The target is a tetratricopeptide repeat protein from Burkholderiaceae.

Target sequence: MESDRTYLDAYLNLGCLLSECGRYDDAIEVWCNALLENPDHHLLHFNLGVALEDSGRLEQALIAYRRSIELKHGFADAHFNAARIREELGQQTQAIRHYNAYRTLNRDG

Starting nanobody, numbered sequentially along the chain: DVQLVESGGGLVQPGGSLRLSCAASESLLNIIVMAWYRQGPGEQRELVAVIIGESHKAYADSVKGRFTISRDNAKNMVYLLMSNLRPEDTAVYYCNRATSEPWGQGTQVTVSS

This is the structural model for those sequences.
């Protein structure tokens, strides 16, 4: 189980590089293959959300961020990104809820 | 909570085909990652196929080239088309959101001569 972490880290990094180059569907493909081995890994779902967000698929990005939070409730970055999308969509109550969670999780950071 | 109900299993001869269905209780537009798992007799449950959205798919090596995952968002259905079936494909098949939640009852696939 722990012996797979460097393999997983390679998939995470490759997908991030592809996404940074604007190749969002290629990044999603890489992470889809990684999900085959690690279906419950919160960072895979978070990175999926980032690629969906950056490609303009905002509602799908929110779904992916929600799954990341369900898999790791203290994952502050997913709350922050979800809050920004909610704010952009005019959903202030939901955005505030996420910003409050983000602030609480980073308070002693 | 999303409830997922599997169906379409049965008894089939080696080389045969089956299409499994997974009916979702809510819109699949609210679910971005879906997966099929299977559990053979005395075995651990294993993931056999993953789909992200409508087009990004991945398969376990043991089923690659023989199984196809797909989804129909309008019907709230996820499918697993299984072809060229082998006795080792005998298992209870389950769908899930690719994360651990309550498992459905599954659908039994039995491949025997």
């Amino acid at each position: 189980m722990e012996s797979d972490r460097t393999y997983l880290d390679a998939y995470l990094n490759l997908g991030c590089l592809l996404s940074e180059c604007g190749r969002y569907d290629d990044a999603i493909e890489v992470w889809c293959n990684a999900l085959l081995e690690n279906p419950d890994h919160h960072l895979l779902h978070f990175n999926l959300g980032v690629a969906l967000e950056d490609s303009g698929r905002l509602e799908q990005a929110l779904i992916a961020y929600r799954r990341s939070i369900e898999l790791k409730h203290g994952f502050a970055d997913a709350h922050f990104n979800a809050a920004r999308i909610r704010e952009e969509l005019g959903q202030q109550t939901q955005a505030i809820r996420h910003y409050n969670a983000y602030r609480t999780l980073n308070r002693d950071g | 909570d999303v409830q997922l109900v599997e169906s379409g299993g049965g008894l089939v001869q080696p080389g045969g085909s089956l299409r499994l269905s997974c009916a979702a209780s809510e819109s699949l537009l609210n679910i971005i990652v879906m997966a099929w798992y299977r559990q053979g007799p005395g075995e651990q449950r294993e993931l056999v196929a993953v789909i992200i959205g409508e087009s990004h798919k991945a398969y376990a090596d043991s089923v690659k080239g023989r199984f196809t995952i797909s989804r129909d968002n309008a019907k709230n259905m996820v499918y697993l088309l299984m072809s060229n079936l082998r006795p080792e494909d005998t298992a209870v098949y389950y769908c899930n959101r690719a994360t651990s939640e309550p498992w459905g009852q599954g659908t039994q696939v039995t491949v025997s001569s």

All structures and binding outcomes here come from computer prediction rather than measurement.

## Mutant 1: K57D and A58F

With K57D and A58F in the binder's CDR2, predicted affinity decreases sharply, and no reliable pose emerges. K57 only grazes the target's C32, while A58 nestles against C32, N33 and L36. A phenylalanine may be too large for that spot, although the charge reversal next door could also contribute.

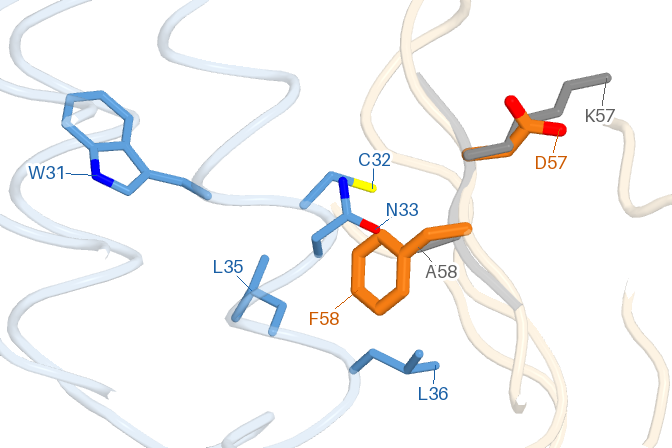
A58F and K57D laid onto the earlier design's pose near target C32, N33 and L36, with old side chains gray, new ones orange and target residues blue. Dashes in these pictures mark polar contacts in a single prediction; a bond that most other predictions lack is treated as absent in the text.

## Mutant 2: N30E and V33P

Making N30E and V33P in CDR1 brings a steep decrease in predicted affinity and leaves the pose uncertain. N30 hardly reaches the target's I63, but V33 rests against its L35 and H45. Proline restricts the backbone and removes its hydrogen-bond donor, so it may distort this loop, though its effect is not separated from the glutamate's.

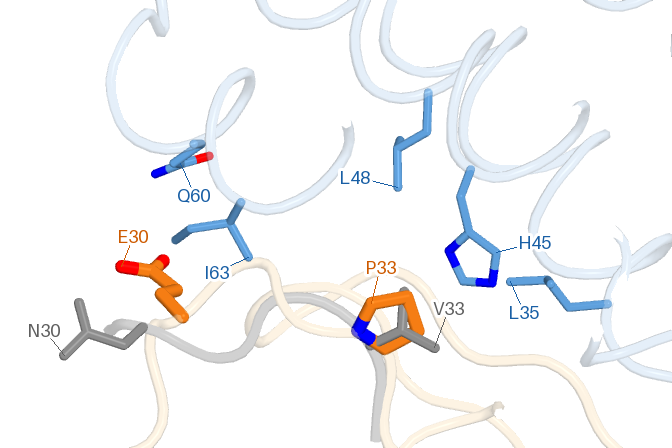
V33P and N30E, with target L35, H45 and I63.

## Mutant 3: V50I

The CDR2 mutation V50I increases predicted affinity. Valine touches the target's C32, L35 and L36, whereas isoleucine keeps only the two leucines, and the binder's V33 also lets go of L35. The contacts do not account for the gain, but an extra carbon may fit this hydrophobic patch more snugly. This mutant becomes the baseline.

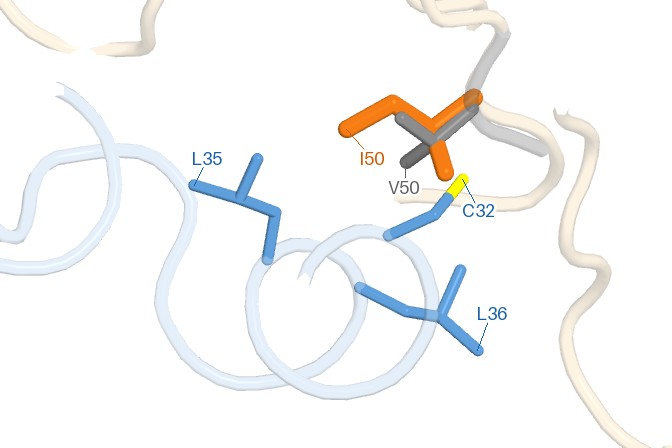
V50I beside target C32, L35 and L36.

## Mutant 4: E26V and I52F

Combining E26V in CDR1 with I52F in CDR2 greatly decreases predicted affinity. Position 26 has no lasting target contact either way. F52 keeps the isoleucine's contacts with target I28, C32 and L48 and adds L52, but the binder's H56 loses its hydrogen bond to E29 and its contact with C32. The ring may gain reach by crowding its neighbors.

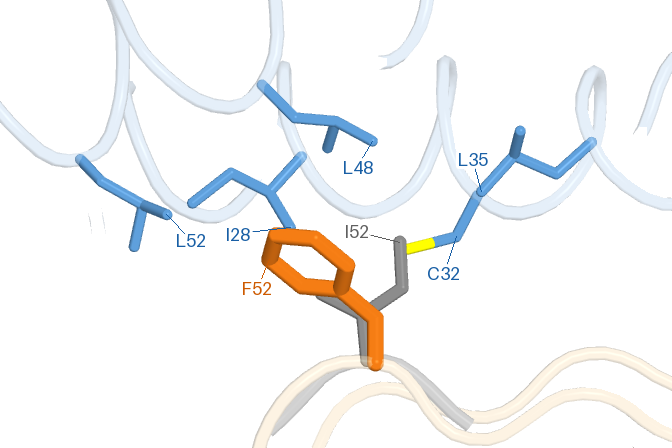
I52F among target I28, C32, L48 and L52.

## Mutant 5: S100M

Predicted affinity decreases with S100M in CDR3. Serine only brushes the target's D40 and L71, while methionine lies against R67. The binder's R97 gains a backbone hydrogen bond to R67, and E101 loses both its salt bridge to R67 and an unfavorable approach to E70. These changes are mixed, but a long side chain without a hydroxyl may suit this charged surface poorly.

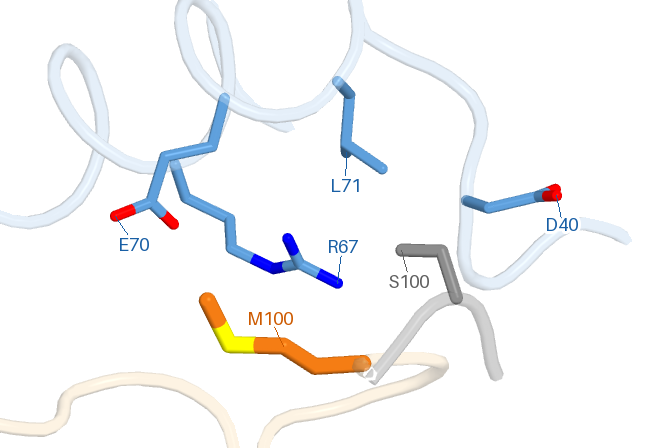
S100M near target D40, R67, E70 and L71.

## Mutant 6: I50W and T99E

I50W in CDR2 and T99E in CDR3 together cause a large decrease in predicted affinity, with no dependable pose. Tryptophan is probably too bulky where I50 meets the target's L35 and L36. T99 hydrogen-bonds to the target's D40, which a glutamate could repel. Either mutation might be responsible.

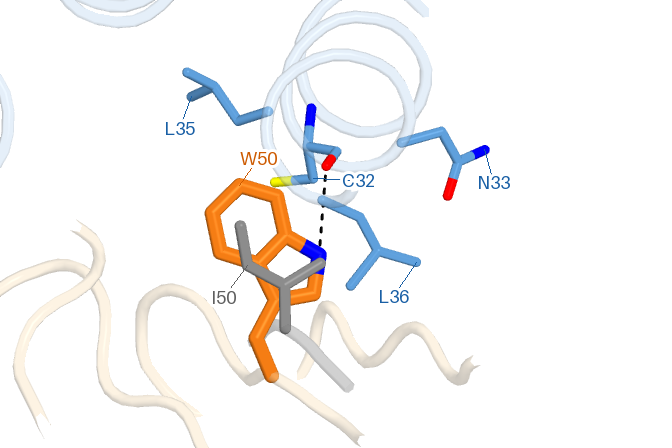
I50W against target C32, N33, L35 and L36.

## Mutant 7: I32S and I52G

When I32S in CDR1 joins I52G in CDR2, predicted affinity decreases dramatically and the binder has no convincing placement. In the baseline, I32 leans on the target's Q60, I63 and A64, and I52 on I28, C32 and L48. Serine and glycine probably remove too much hydrophobic surface from these patches.

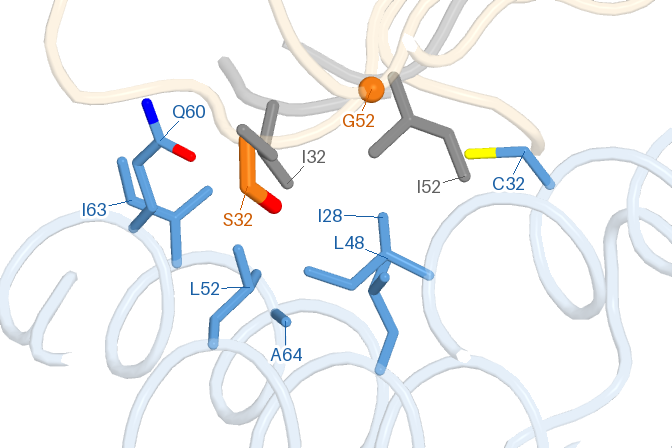
I32S and I52G, with target I28, C32, L48, Q60, I63 and A64.

## Mutant 8: H56F and T99G

Pairing H56F in CDR2 with T99G in CDR3 increases predicted affinity. Histidine's hydrogen bonds to the target's D25 and E29 disappear, along with its C32 contact, and phenylalanine lies along D25, I28 and E29. G99 gives up threonine's hydrogen bonds to D40 and just skims P39, which the binder's A98 now rests against. E101 again parts from target R67 and E70.

Better nonpolar contact, a more flexible CDR3 or both may outweigh the lost polar bonds. The two mutations enter the baseline together.

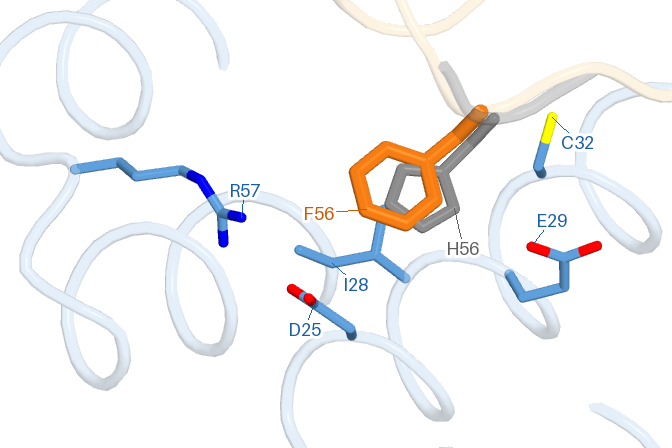
H56F alongside target D25, I28 and E29.

## Mutant 9: I31R

The single CDR1 mutation I31R decreases predicted affinity severely, leaving no trustworthy pose. I31 makes only glancing contact with the target's I63, so lost contact explains little. Isoleucine may support the loop's shape, or arginine may be unwelcome near a target helix that already carries R66 and R67.

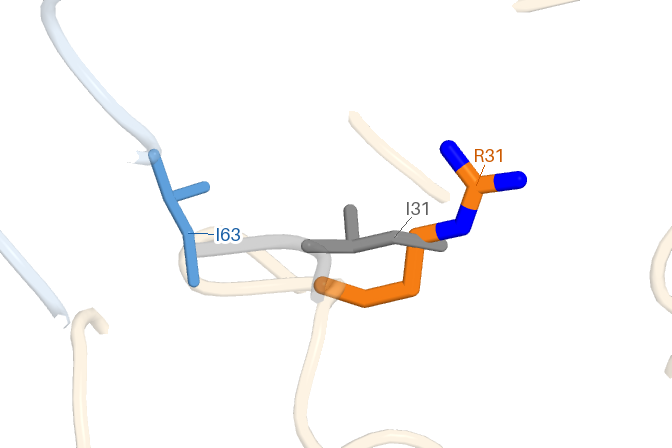
I31R near target I63.

## Mutant 10: A58G and S100K

A58G in CDR2 plus S100K in CDR3 gives a large decrease in predicted affinity. Alanine's close fit with the target's C32, N33 and L36 fades to faint contact with C32 and L36. In this baseline S100 hydrogen-bonds to the target's R67, but lysine loses that bond and only grazes D40 and R67. Both the missing methyl group and the added positive charge are plausible costs.

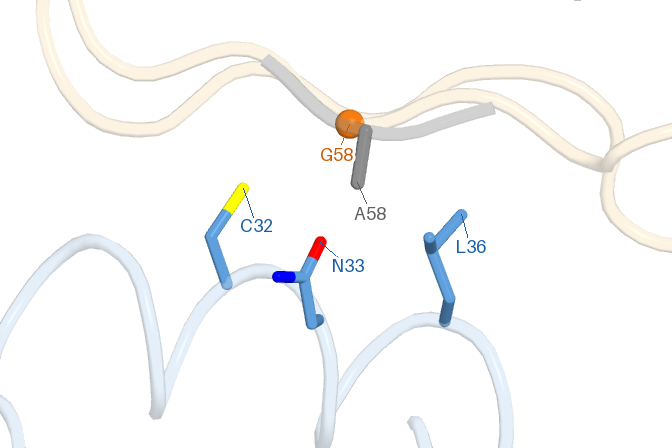
A58G facing target C32, N33 and L36.

## Mutant 11: I32L and S100T

Predicted affinity increases with I32L in CDR1 and S100T in CDR3. Leucine keeps the same target partners, Q60, I63 and A64. Threonine retains the hydrogen bond to R67 and also presses against it. Elsewhere, the binder's I52 picks up target L35, and R97 settles against R67. These conservative mutations seem to refine the fit, though neither can be credited alone. Both join the baseline.

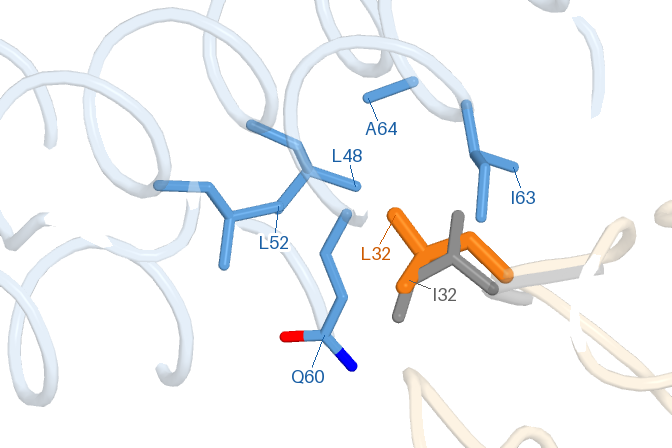
I32L next to target Q60, I63 and A64.

## Mutant 12: V33I and G53D

With V33I in CDR1 and G53D in CDR2, predicted affinity decreases steeply. Valine sits firmly on the target's L35 and H45, while isoleucine only brushes L35, H45 and L48. Position 53 stays at the fringe of Q60. The binder's I50 gains C32, but L47 loses P39, I52 loses L35, and R97 loses its backbone hydrogen bond to R67. This spread suggests a slight shift of the whole binder.

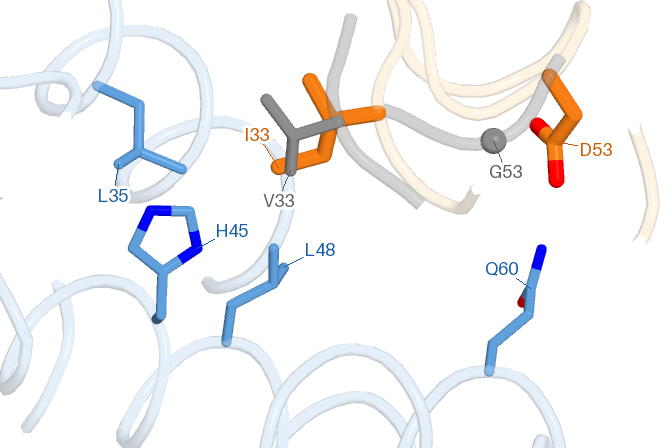
V33I and G53D, with target L35, H45, L48 and Q60.

## Mutant 13: V33I and E101P

V33I, this time with E101P in CDR3, also decreases predicted affinity greatly. I33 meets the target's L48 in place of L35 and H45, while the binder's I52 slips off L35 and R97 off R67. Position 101 has no persistent target contact before or after, which points toward the shared isoleucine.

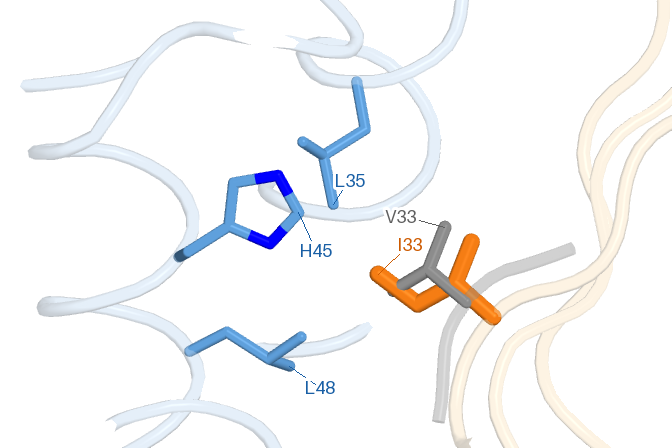
V33I among target L35, H45 and L48.

## Mutant 14: S55D and A98L

S55D in CDR2 and A98L in CDR3 leave predicted affinity about the same. Position 55 stays clear of the target, and leucine rests on target P39 as alanine does. The binder's L32 gains L48, while V33 loses L35 and H45, and I52 loses L35. Such contacts can evidently shift without a net cost. The baseline is unchanged.

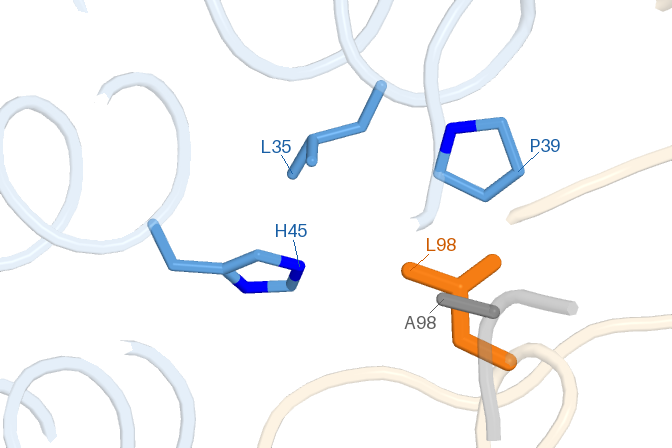
A98L near target L35, P39 and H45.

## Mutant 15: S55D

On its own, S55D makes little difference to predicted affinity and is not kept. Neither serine nor aspartate holds a contact with the target, so the charge probably faces solvent. This suggests that A98L is also roughly neutral in the previous mutant.

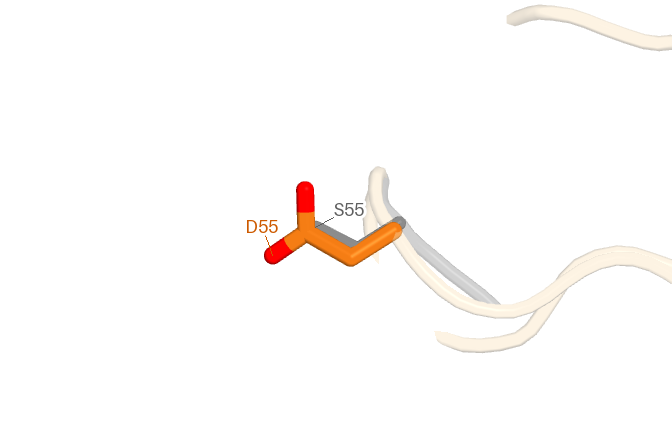
S55D, with no target residue close enough to draw.

## Mutant 16: N30D and I52P

A sharp decrease in predicted affinity follows N30D in CDR1 and I52P in CDR2, and the pose becomes unreliable. N30 only skims the target's I63 and R66, whereas I52 sits against C32, L35 and L48. Proline is the likelier cause, since it shortens the side chain and constrains the backbone, but the pair cannot be separated.

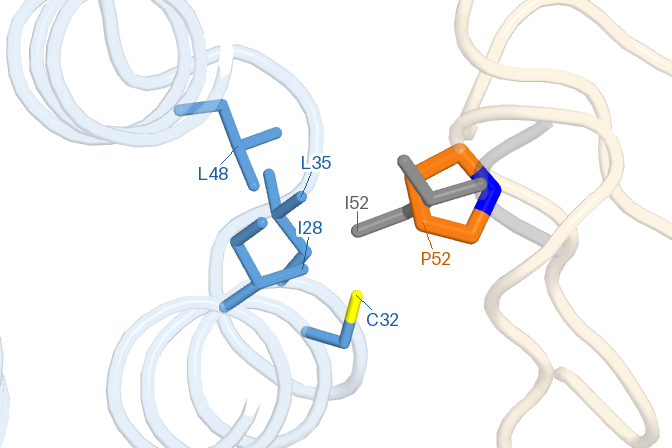
I52P by target I28, C32, L35 and L48.

## Mutant 17: V33I

V33I alone is enough for a large decrease in predicted affinity. Valine's firm contacts with the target's L35 and H45 again become glancing ones with L35, H45 and L48. The binder's L32 gains L48, but I52 loses L35, and R97 loses both its backbone hydrogen bond and its close fit with R67. The extra carbon that helps at position 50 seems to unsettle the interface here.

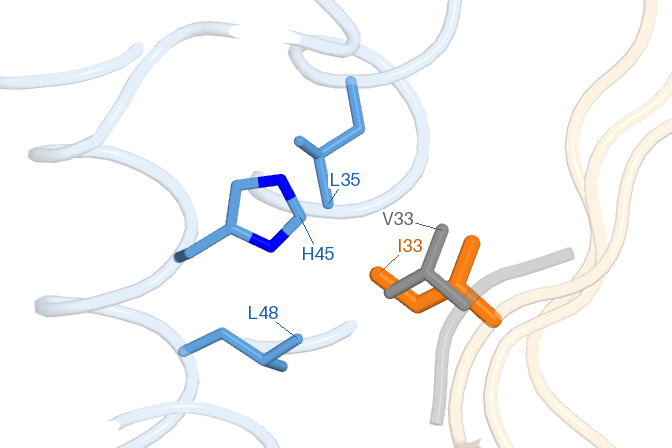
V33I facing target L35, H45 and L48.

## Mutant 18: I31V and Y59K

Together, I31V in CDR1 and Y59K in CDR2 decrease predicted affinity. Before and after, position 31 lightly touches the target's I63, and position 59 its L36, so the contacts offer no explanation. Either original residue may help hold its loop in shape.

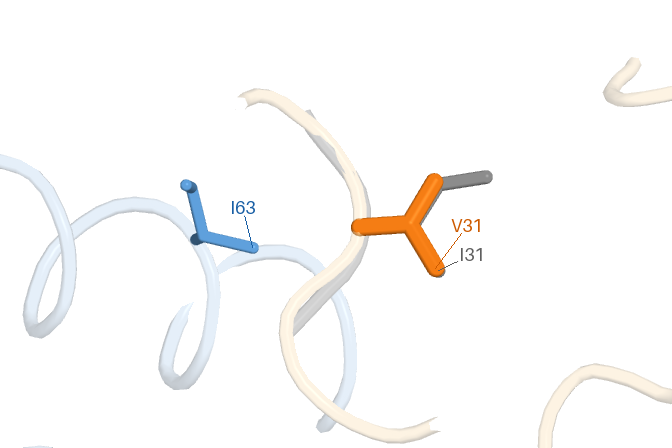
I31V near target I63.

## Mutant 19: E101P

Predicted affinity holds roughly steady with E101P in CDR3, so the baseline stays. Neither side chain engages the target consistently. This supports V33I as the source of the loss in mutant 13.

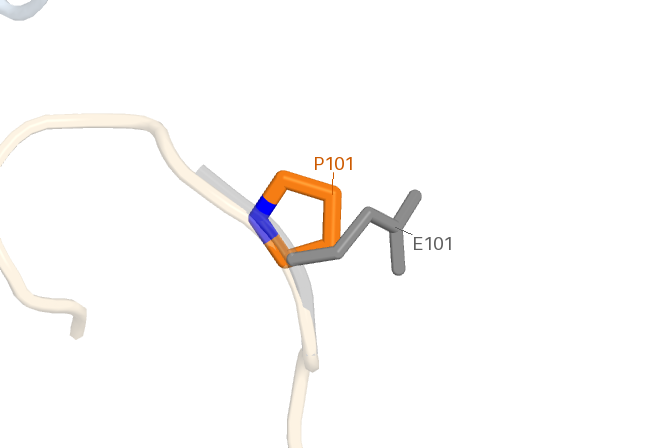
E101P, with no target residue near enough to show.

## The final design and what the target favors

The best design is mutant 11, carrying I32L, V50I, H56F, T99G and S100T. Its modelled interface is confident, and its predicted affinity is far above that of the starting nanobody.

Final sequence: DVQLVESGGGLVQPGGSLRLSCAASESLLNILVMAWYRQGPGEQRELVAIIIGESFKAYADSVKGRFTISRDNAKNMVYLLMSNLRPEDTAVYYCNRAGTEPWGQGTQVTVSS

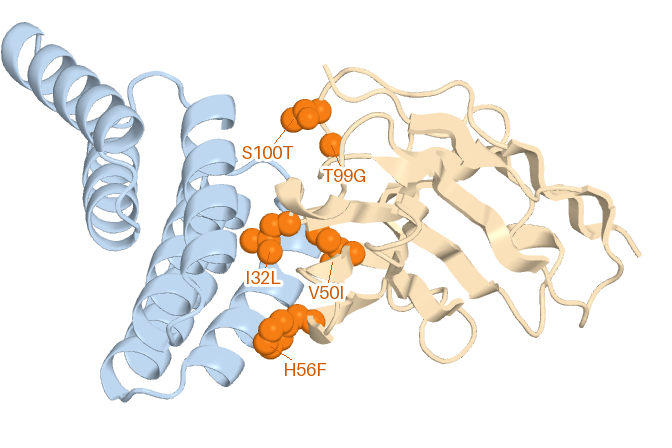
The final complex, with the target pale blue, the binder pale orange and the side chains that differ from the start as orange spheres.

The predictions favor closely sized hydrophobic side chains against the target's helices. The patch around target C32, L35, L36, H45 and L48 takes the binder's V33, L47, I50, I52 and A58, with valine preferred to isoleucine at 33 and the reverse at 50. On either side, L32 covers target Q60, I63 and A64, and F56 lies along D25, I28 and E29.

In CDR3, the favored design places A98 on target P39, followed by glycine at 99. A small hydroxyl side chain at 100 hydrogen-bonds to target R67, while R97 contacts R67 and forms a salt bridge with E70. Positions 55, 98 and 101 tolerate the mutations tried.

The predictions argue against arginine at 31, isoleucine at 33 and methionine at 100. With less certainty, because these come only in pairs, they also disfavor aromatic rings at 50, 52 or 58, glycine at 52 or 58, proline at 33 or 52, serine at 32, glutamate at 99 and lysine at 100.